# Shaping a minibinder interface against a DUF3443 family protein

The target is a DUF3443 family protein from Azorhizobium caulinodans, possibly a single domain of it. Its site combines an exposed β-strand edge, a hydrophobic patch and the surrounding loops. The starting design, an 88-residue minibinder, pairs its first strand with that edge and rests its helix on the patch. All structures and effects on binding described here are computational predictions, not measurements.

Target sequence: MPGPPLARPPTFNNGIVIDLPAPAGPGAREVHGTLTFGVGTAGNNQLGRAHLLPLRPDGRFTTLYKGQTITDSYIDSGTESYIFTDPALPRCARVNWAYCMAPETSLQAAVSGGNAAPVDVRFRVGNFEAIRDLKLGAVAGAAVAANGGRSEFVWGAPFFMGRRVSVLIQGMSPPGQPDIKGPLYAFTP

Starting design: MPENELTLTLVYRARDDGDRRQSFRQDVNFEGYGRVDMQIEFDADGKLRVSVRREGSEEPVVKEENVLSDDPEDMLELVLEALEELEE

The two are predicted to dock like this:
Amino acid sequence: MPGPPLARPPTFNNGIVIDLPAPAGPGAREVHGTLTFGVGTAGNNQLGRAHLLPLRPDGRFTTLYKGQTITDSYIDSGTESYIFTDPALPRCARVNWAYCMAPETSLQAAVSGGNAAPVDVRFRVGNFEAIRDLKLGAVAGAAVAANGGRSEFVWGAPFFMGRRVSVLIQGMSPPGQPDIKGPLYAFTP
Amino acid sequence: MPENELTLTLVYRARDDGDRRQSFRQDVNFEGYGRVDMQIEFDADGKLRVSVRREGSEEPVVKEENVLSDDPEDMLELVLEALEELEE
Repeated sequence: MPGPPLARPPTFNNGIVIDLPAPAGPGAREVHGTLTFGVGTAGNNQLGRAHLLPLRPDGRFTTLYKGQTITDSYIDSGTESYIFTDPALPRCARVNWAYCMAPETSLQAAVSGGNAAPVDVRFRVGNFEAIRDLKLGAVAGAAVAANGGRSEFVWGAPFFMGRRVSVLIQGMSPPGQPDIKGPLYAFTP
Repeated sequence: MPENELTLTLVYRARDDGDRRQSFRQDVNFEGYGRVDMQIEFDADGKLRVSVRREGSEEPVVKEENVLSDDPEDMLELVLEALEELEE
């Protein structure tokens, strides 16, 4: 048990659930959602029909995107945008390392981890310059090009917008579900 | 099933300085720790940084842990250890 013992039930020690609403319009300064400790331990943190994405010990998994196979992709709420290479997408005029789609467009990639079947994930790409000029900090459509055109895919903070994401710690399972074992992300489409 | 008592409001917003990582801020009241300002950040490698500060304190307690560690309590221990250090 960490530190002086608190009467903490073990029901919150297997992971977390992050549940953020989709921002309105092109984005917002902030969004308000929930952070729940524990996965599958109560009525508000059940996995339900979430897609399961088992991870390697380093947190990486495979993304398949327009003929690219990116074996070291990862999810990162600390990165403000998606990062990936797509020569067909228009670059911004001023911020030429970023994508500027008009209108904001839904794209799709597939993700897979371990021996799991790939799962399709829709994501949006809009106008990075407008997002930055308006100082929008919670957006679904911020995307930038990978350095040097590298085959790279980072699922940044926009991935969390309008999505419920559960994180299971390595070696942990939801109660009564031993076949679901971390490290993994689980998320709603 | 009943709602989990450890469900917190999560506010997500960009920082003003442009090169700070995105963070989550929330008020926490757990088992008599009182009100604290807590900030949770994820970095590019999936690590959590938890920063807690007692209201009026000049120095935060900062904990950092990779959520993909093989320690089954790392994430929750990170938060609880930060809260416990505020008692001192």

Each variant is compared with its parent, the best design so far, and its mutations are carried forward only if it ranks better.

## The binder's loops and the entry to the paired strand

With A44V and D70L, predicted affinity is essentially unchanged. Neither loop position has a lasting target contact in the parent. The pose shifts, but V44 remains uninvolved and L70 only grazes target S77, so the added hydrophobic surface probably finds little to cover.

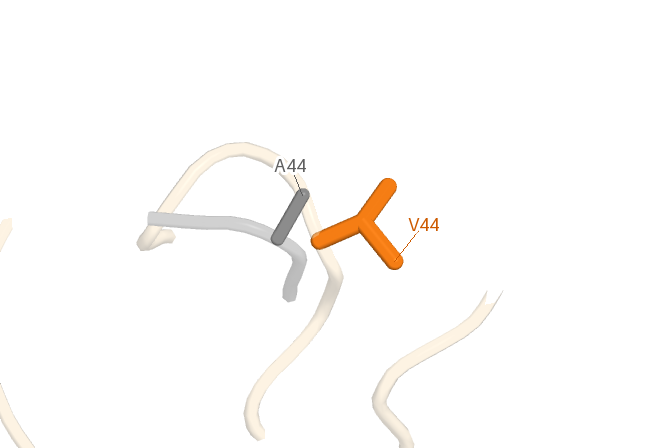
A44V, with the old binder laid onto the new pose, the old side chain gray and the new one orange; target residues, blue in close-ups, are too distant to appear. Dashes in these pictures mark polar contacts in a single prediction; a bond that most other predictions lack is treated as absent in the text.

The variant carrying L6I and P72L also ranks level with the parent. Isoleucine preserves the contacts of position 6 with target F12 and F37, including the backbone hydrogen bond to F37. On the helix, position 72 trades target M172 for I16 and I18 as the pose shifts, apparently an even hydrophobic exchange.

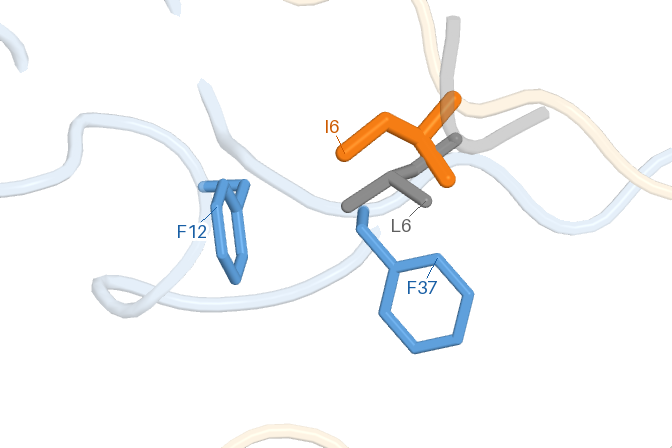
L6I beside target F12 and F37.

E5S and F30H together improve the modelled interface and are carried forward. Whereas E5 has no stable partner, S5 hydrogen-bonds to the backbone of target F37 and, through its own backbone, to N44. In the shifted pose, binder N4 gives up its bond to F37, and position 30 leaves target L6. A short polar side chain plausibly secures the strand's entry, although neither mutation is tested alone.

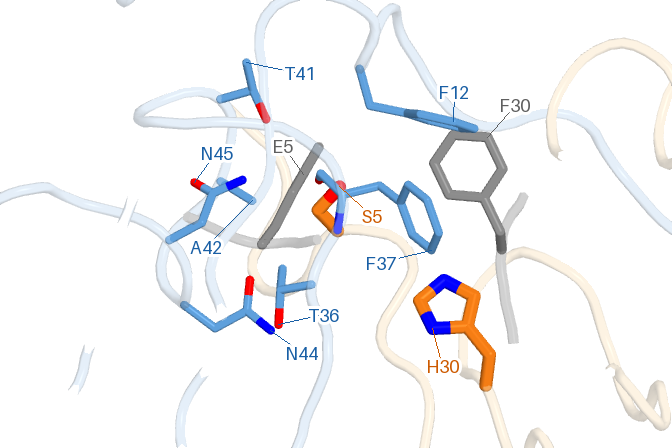
E5S and F30H with target residues including F12, F37 and N44, the old binder superimposed on the new pose.

## The paired strand and its flanks

Introducing E3L and V11W makes no appreciable difference to the ranking. Position 3 loses its backbone bonds to target G43 and N44, and W11 retains target E30 but not H32. The binder adopts a different pose, and these losses alone do not explain the neutral result.

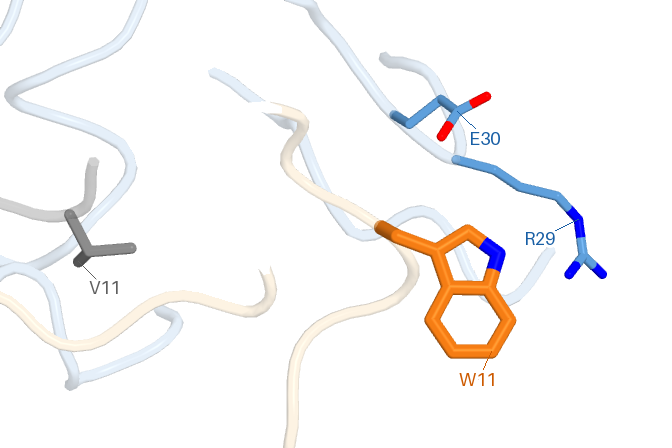
V11W near target R29 and E30, with the old binder laid onto the new pose.

The L8D and G32E variant is a poorer predicted binder. In the parent, L8 pairs with the backbone of target L35 and lies against L35 and F37, while G32 has no persistent contact. The variant cannot be placed reliably on the target. Burying a carboxylate among hydrophobic groups is a likely cause, though replacing a loop glycine could also strain the binder.

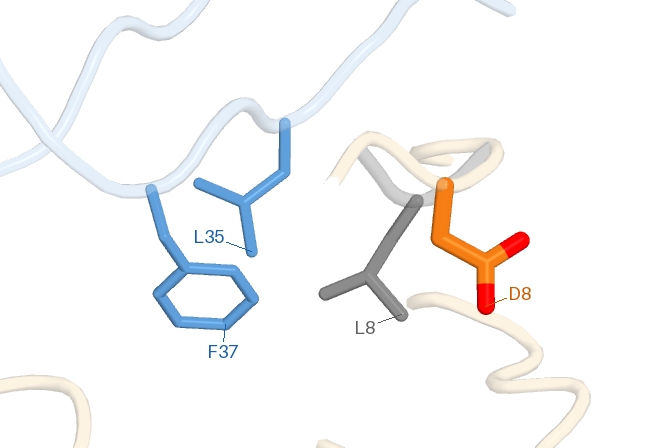
L8D with target L35 and F37.

M1L with D19V leaves predicted affinity where it was. The terminal methionine's contacts with target T41, A42 and Q46 disappear, and position 19 engages the target in neither form. Those terminal contacts therefore seem dispensable.

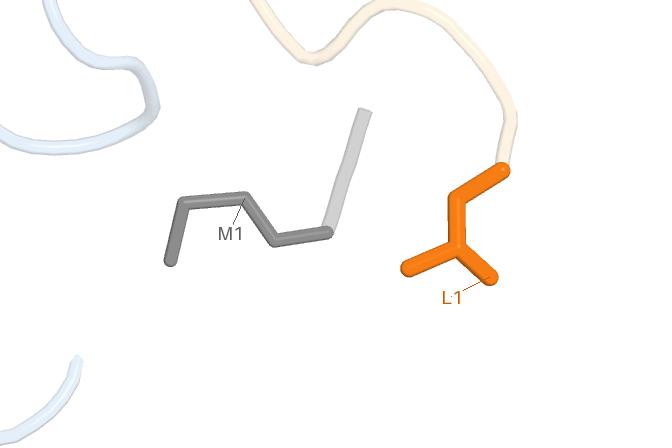
M1L, with the old binder overlaid on the new pose and no target residue near enough to draw.

Combining A14L with F24M is predicted neither to stabilize nor to destabilize the complex. Leucine meets target G137 just as alanine does, and M24 only brushes target L35, replacing a phenylalanine that has no regular contact in this parent.

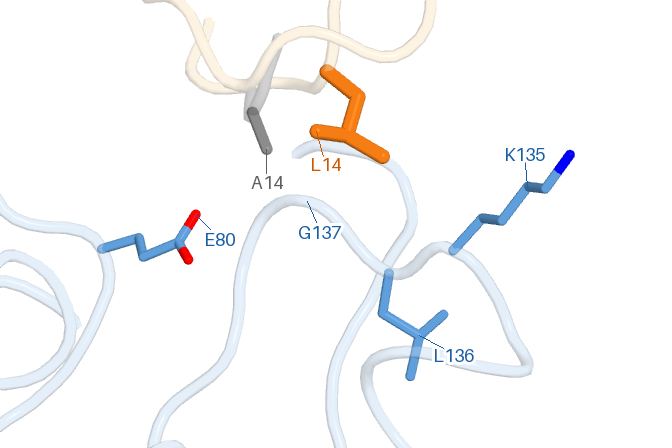
A14L among target E80, K135, L136 and G137.

Predicted affinity increases with L10H and R20L, and this variant becomes the parent. H10 keeps the leucine's contacts with target L20 and T34 and its backbone bond to G33. Binder position 20 loses a marginal contact with target G78, while binder N4 gains a hydrogen bond to target N44. These small changes do not clearly account for the gain.

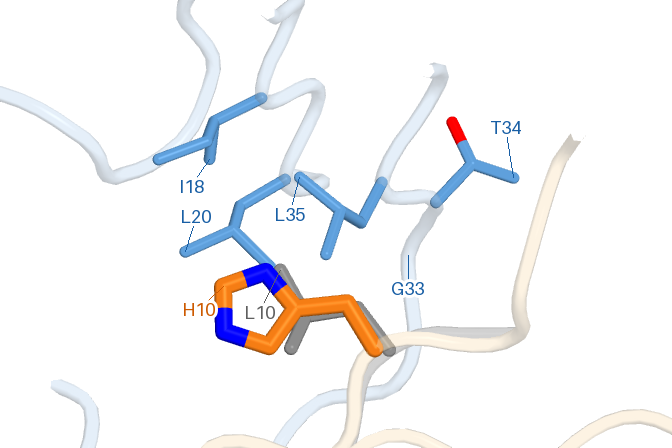
L10H with target I18, L20, G33, T34 and L35.

## The two ends of the paired strand

A14R and P72A are predicted to stabilize the complex, and both are retained. Where A14 scarcely reaches target G137, R14 forms a salt bridge with E80, lies along K135, hydrogen-bonds to the L136 backbone and pairs its own backbone with R29. As the pose shifts, binder D16 also forms a salt bridge with target R29. A72 keeps the proline's contacts with target I16 and V167. Arginine's reach and charge, which the earlier leucine lacked, offer the likeliest explanation, but its effect is not separated from that of P72A.

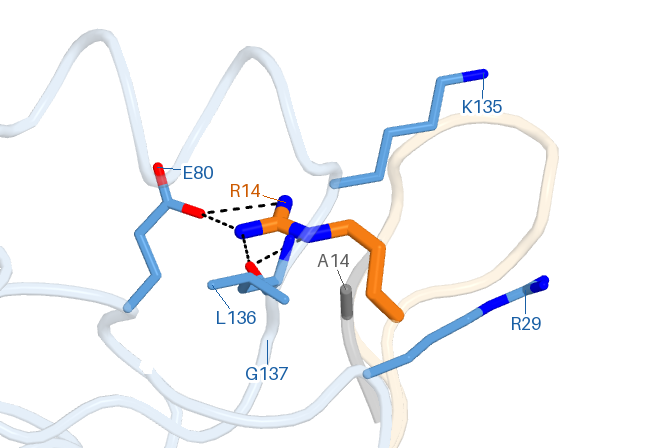
A14R surrounded by target R29, E80, K135, L136 and G137.

A variant with Y12L and E87A ranks about the same as its parent. L12 keeps the backbone bond to target V31 and the contacts with A138 and M161, but loses G137 and A157. A87 gives up the glutamate's contacts with target G3 and L6. New interactions, including a salt bridge from binder R13 to target E30, may compensate.

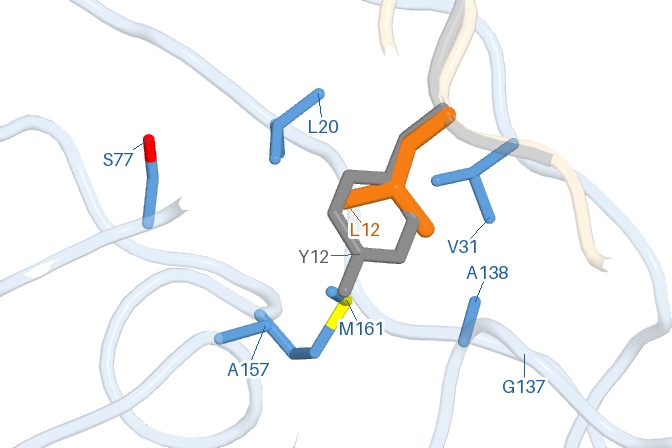
Y12L with target residues including V31, G137, A138, A157 and M161.

When Y12L is paired with N4L instead, predicted affinity again holds steady. L4 loses a hydrogen bond to target T11 but keeps its backbone bond to T41, and L12 retains target V31 and M161. The R13 salt bridge reappears. Together, the two variants suggest that position 12 does not require an aromatic ring.

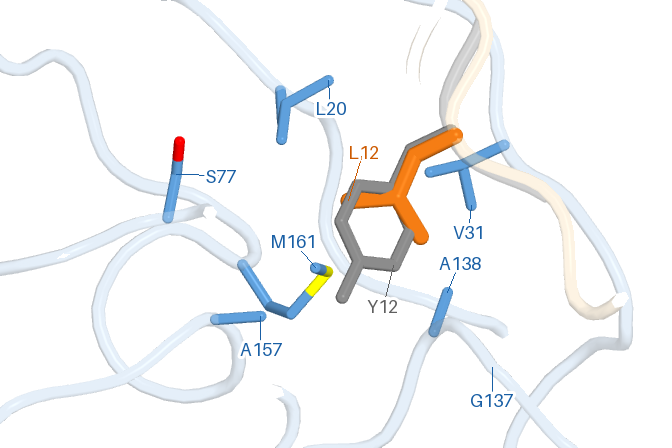
Y12L near target L20, V31, A138 and M161.

L6W with R25S gives a better predicted binder, which becomes the parent. W6 maintains the contacts with target F12 and F37 and the backbone bond to F37, while position 25 stays off the interface. Binder M38 replaces M75 against F37. A large ring may cover the two phenylalanines more fully than leucine or isoleucine, though R25S could contribute indirectly.

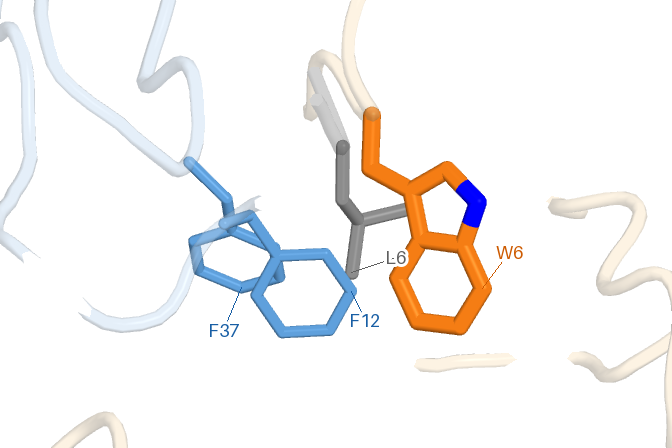
L6W against target F12 and F37.

## The hydrophobic patch and its polar rim

With V11I and L76S, the modelled interface deteriorates sharply. The parent's L76 sits against target N13, G15 and F37, whereas S76 meets P9 and F37 in a different pose. Position 11 moves from target H32 to R29 and E30. Since the earlier tryptophan at 11 was tolerated, losing a hydrophobic anchor on the helix is the more plausible cause, although it is not isolated.

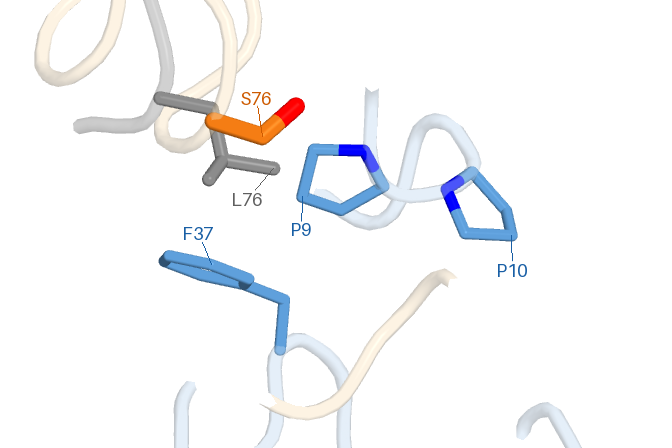
L76S with target P9, P10 and F37, the old binder superimposed on the new pose.

The Y12F and D16T variant ranks far worse than the parent. The pose changes: position 12 abandons target V31, A157 and M161, lies against G78, T79 and E80, and pairs with the G137 backbone. T16 lacks the salt bridge to target R29. Loss of the tyrosine hydroxyl is an insufficient explanation, because leucine was tolerated. The missing salt bridge, or the two changes combined, may be responsible.

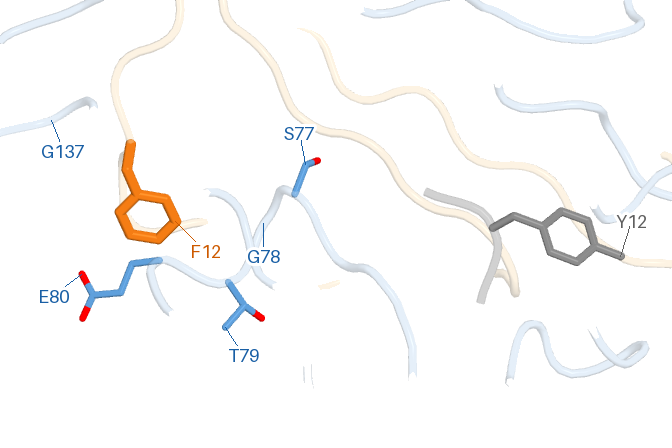
Y12F near target S77, G78, T79, E80 and G137, with the old binder laid onto the new pose.

L68R and D70T increase predicted affinity and are carried forward. In this parent, D70 hydrogen-bonds to target S77 and touches F160, but lies close to the negative D76. T70 makes only glancing contacts with target I18, D76, S77 and Y185. Relief of repulsion may outweigh the lost bonds, which would fit the neutral D70L variant, made when D70 was not engaged. R68 exchanges a faint contact with D76 for proximity to the like-charged target R60, which offers no obvious benefit.

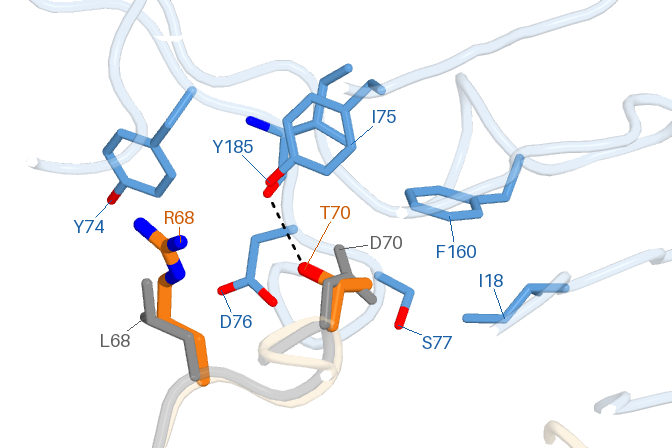
D70T and L68R with target residues including I18, D76, S77, F160 and Y185.

W6M and M38F are predicted to destabilize the complex. M6 retains target F12, F37 and the backbone bond but loses the tryptophan's contact with P10. F38 loses a light contact with F37, which binder M75 now meets. The result is consistent with a preference for a broad ring at position 6, though F38 might also disturb the binder's own packing.

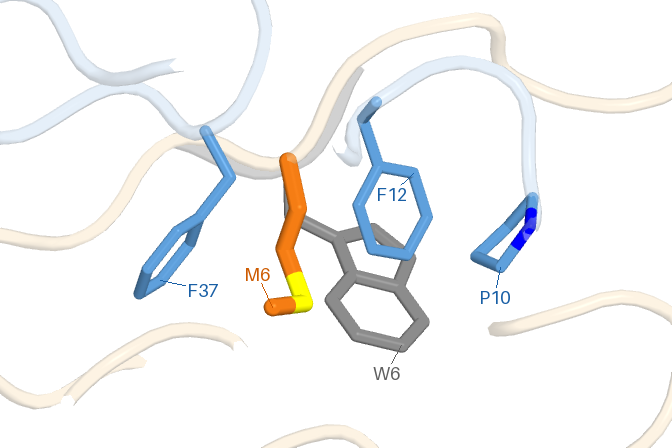
W6M beside target P10, F12 and F37.

## The interface as a whole

The best design is the variant that adds L68R and D70T to the inherited E5S, F30H, L10H, R20L, A14R, P72A, L6W and R25S. It ranks far better than the starting design, and its interface is predicted with confidence.

Final design: MPENSWTLTHVYRRRDDGDLRQSFSQDVNHEGYGRVDMQIEFDADGKLRVSVRREGSEEPVVKEENVRSTDAEDMLELVLEALEELEE

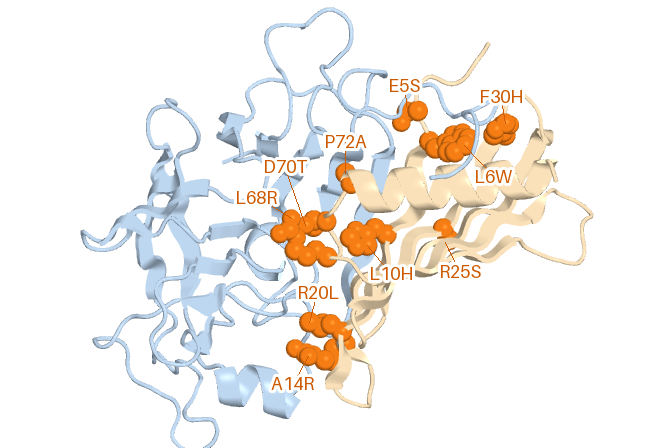
The final complex, with the target pale blue, the binder pale orange and side chains that differ from the start as orange spheres.

The predictions favor a binder whose strand pairs through positions 6, 8, 10, 12 and 14 with the backbone of target F37, L35, G33, V31 and R29. At the entry, they favor a small hydrogen-bonding residue at 5, a large aromatic at 6 and a hydrophobic residue at 8. Position 10 accommodates histidine, and position 12 accepts tyrosine or leucine against target M161. At the far end, complementary charges appear useful, with arginine at 14 facing target E80 and aspartate at 16 facing target R29.

On the helix, the favored designs keep hydrophobic residues at 72, 76 and 79 over target I16, F37 and I169, preceded by an uncharged loop residue at 70 near target D76. Because the mutations come in pairs, these assignments remain inferences. With that caution, the predictions argue against a charge at 8, a small polar residue at 76, a slimmer replacement for tryptophan at 6 and removal of the acid at 16.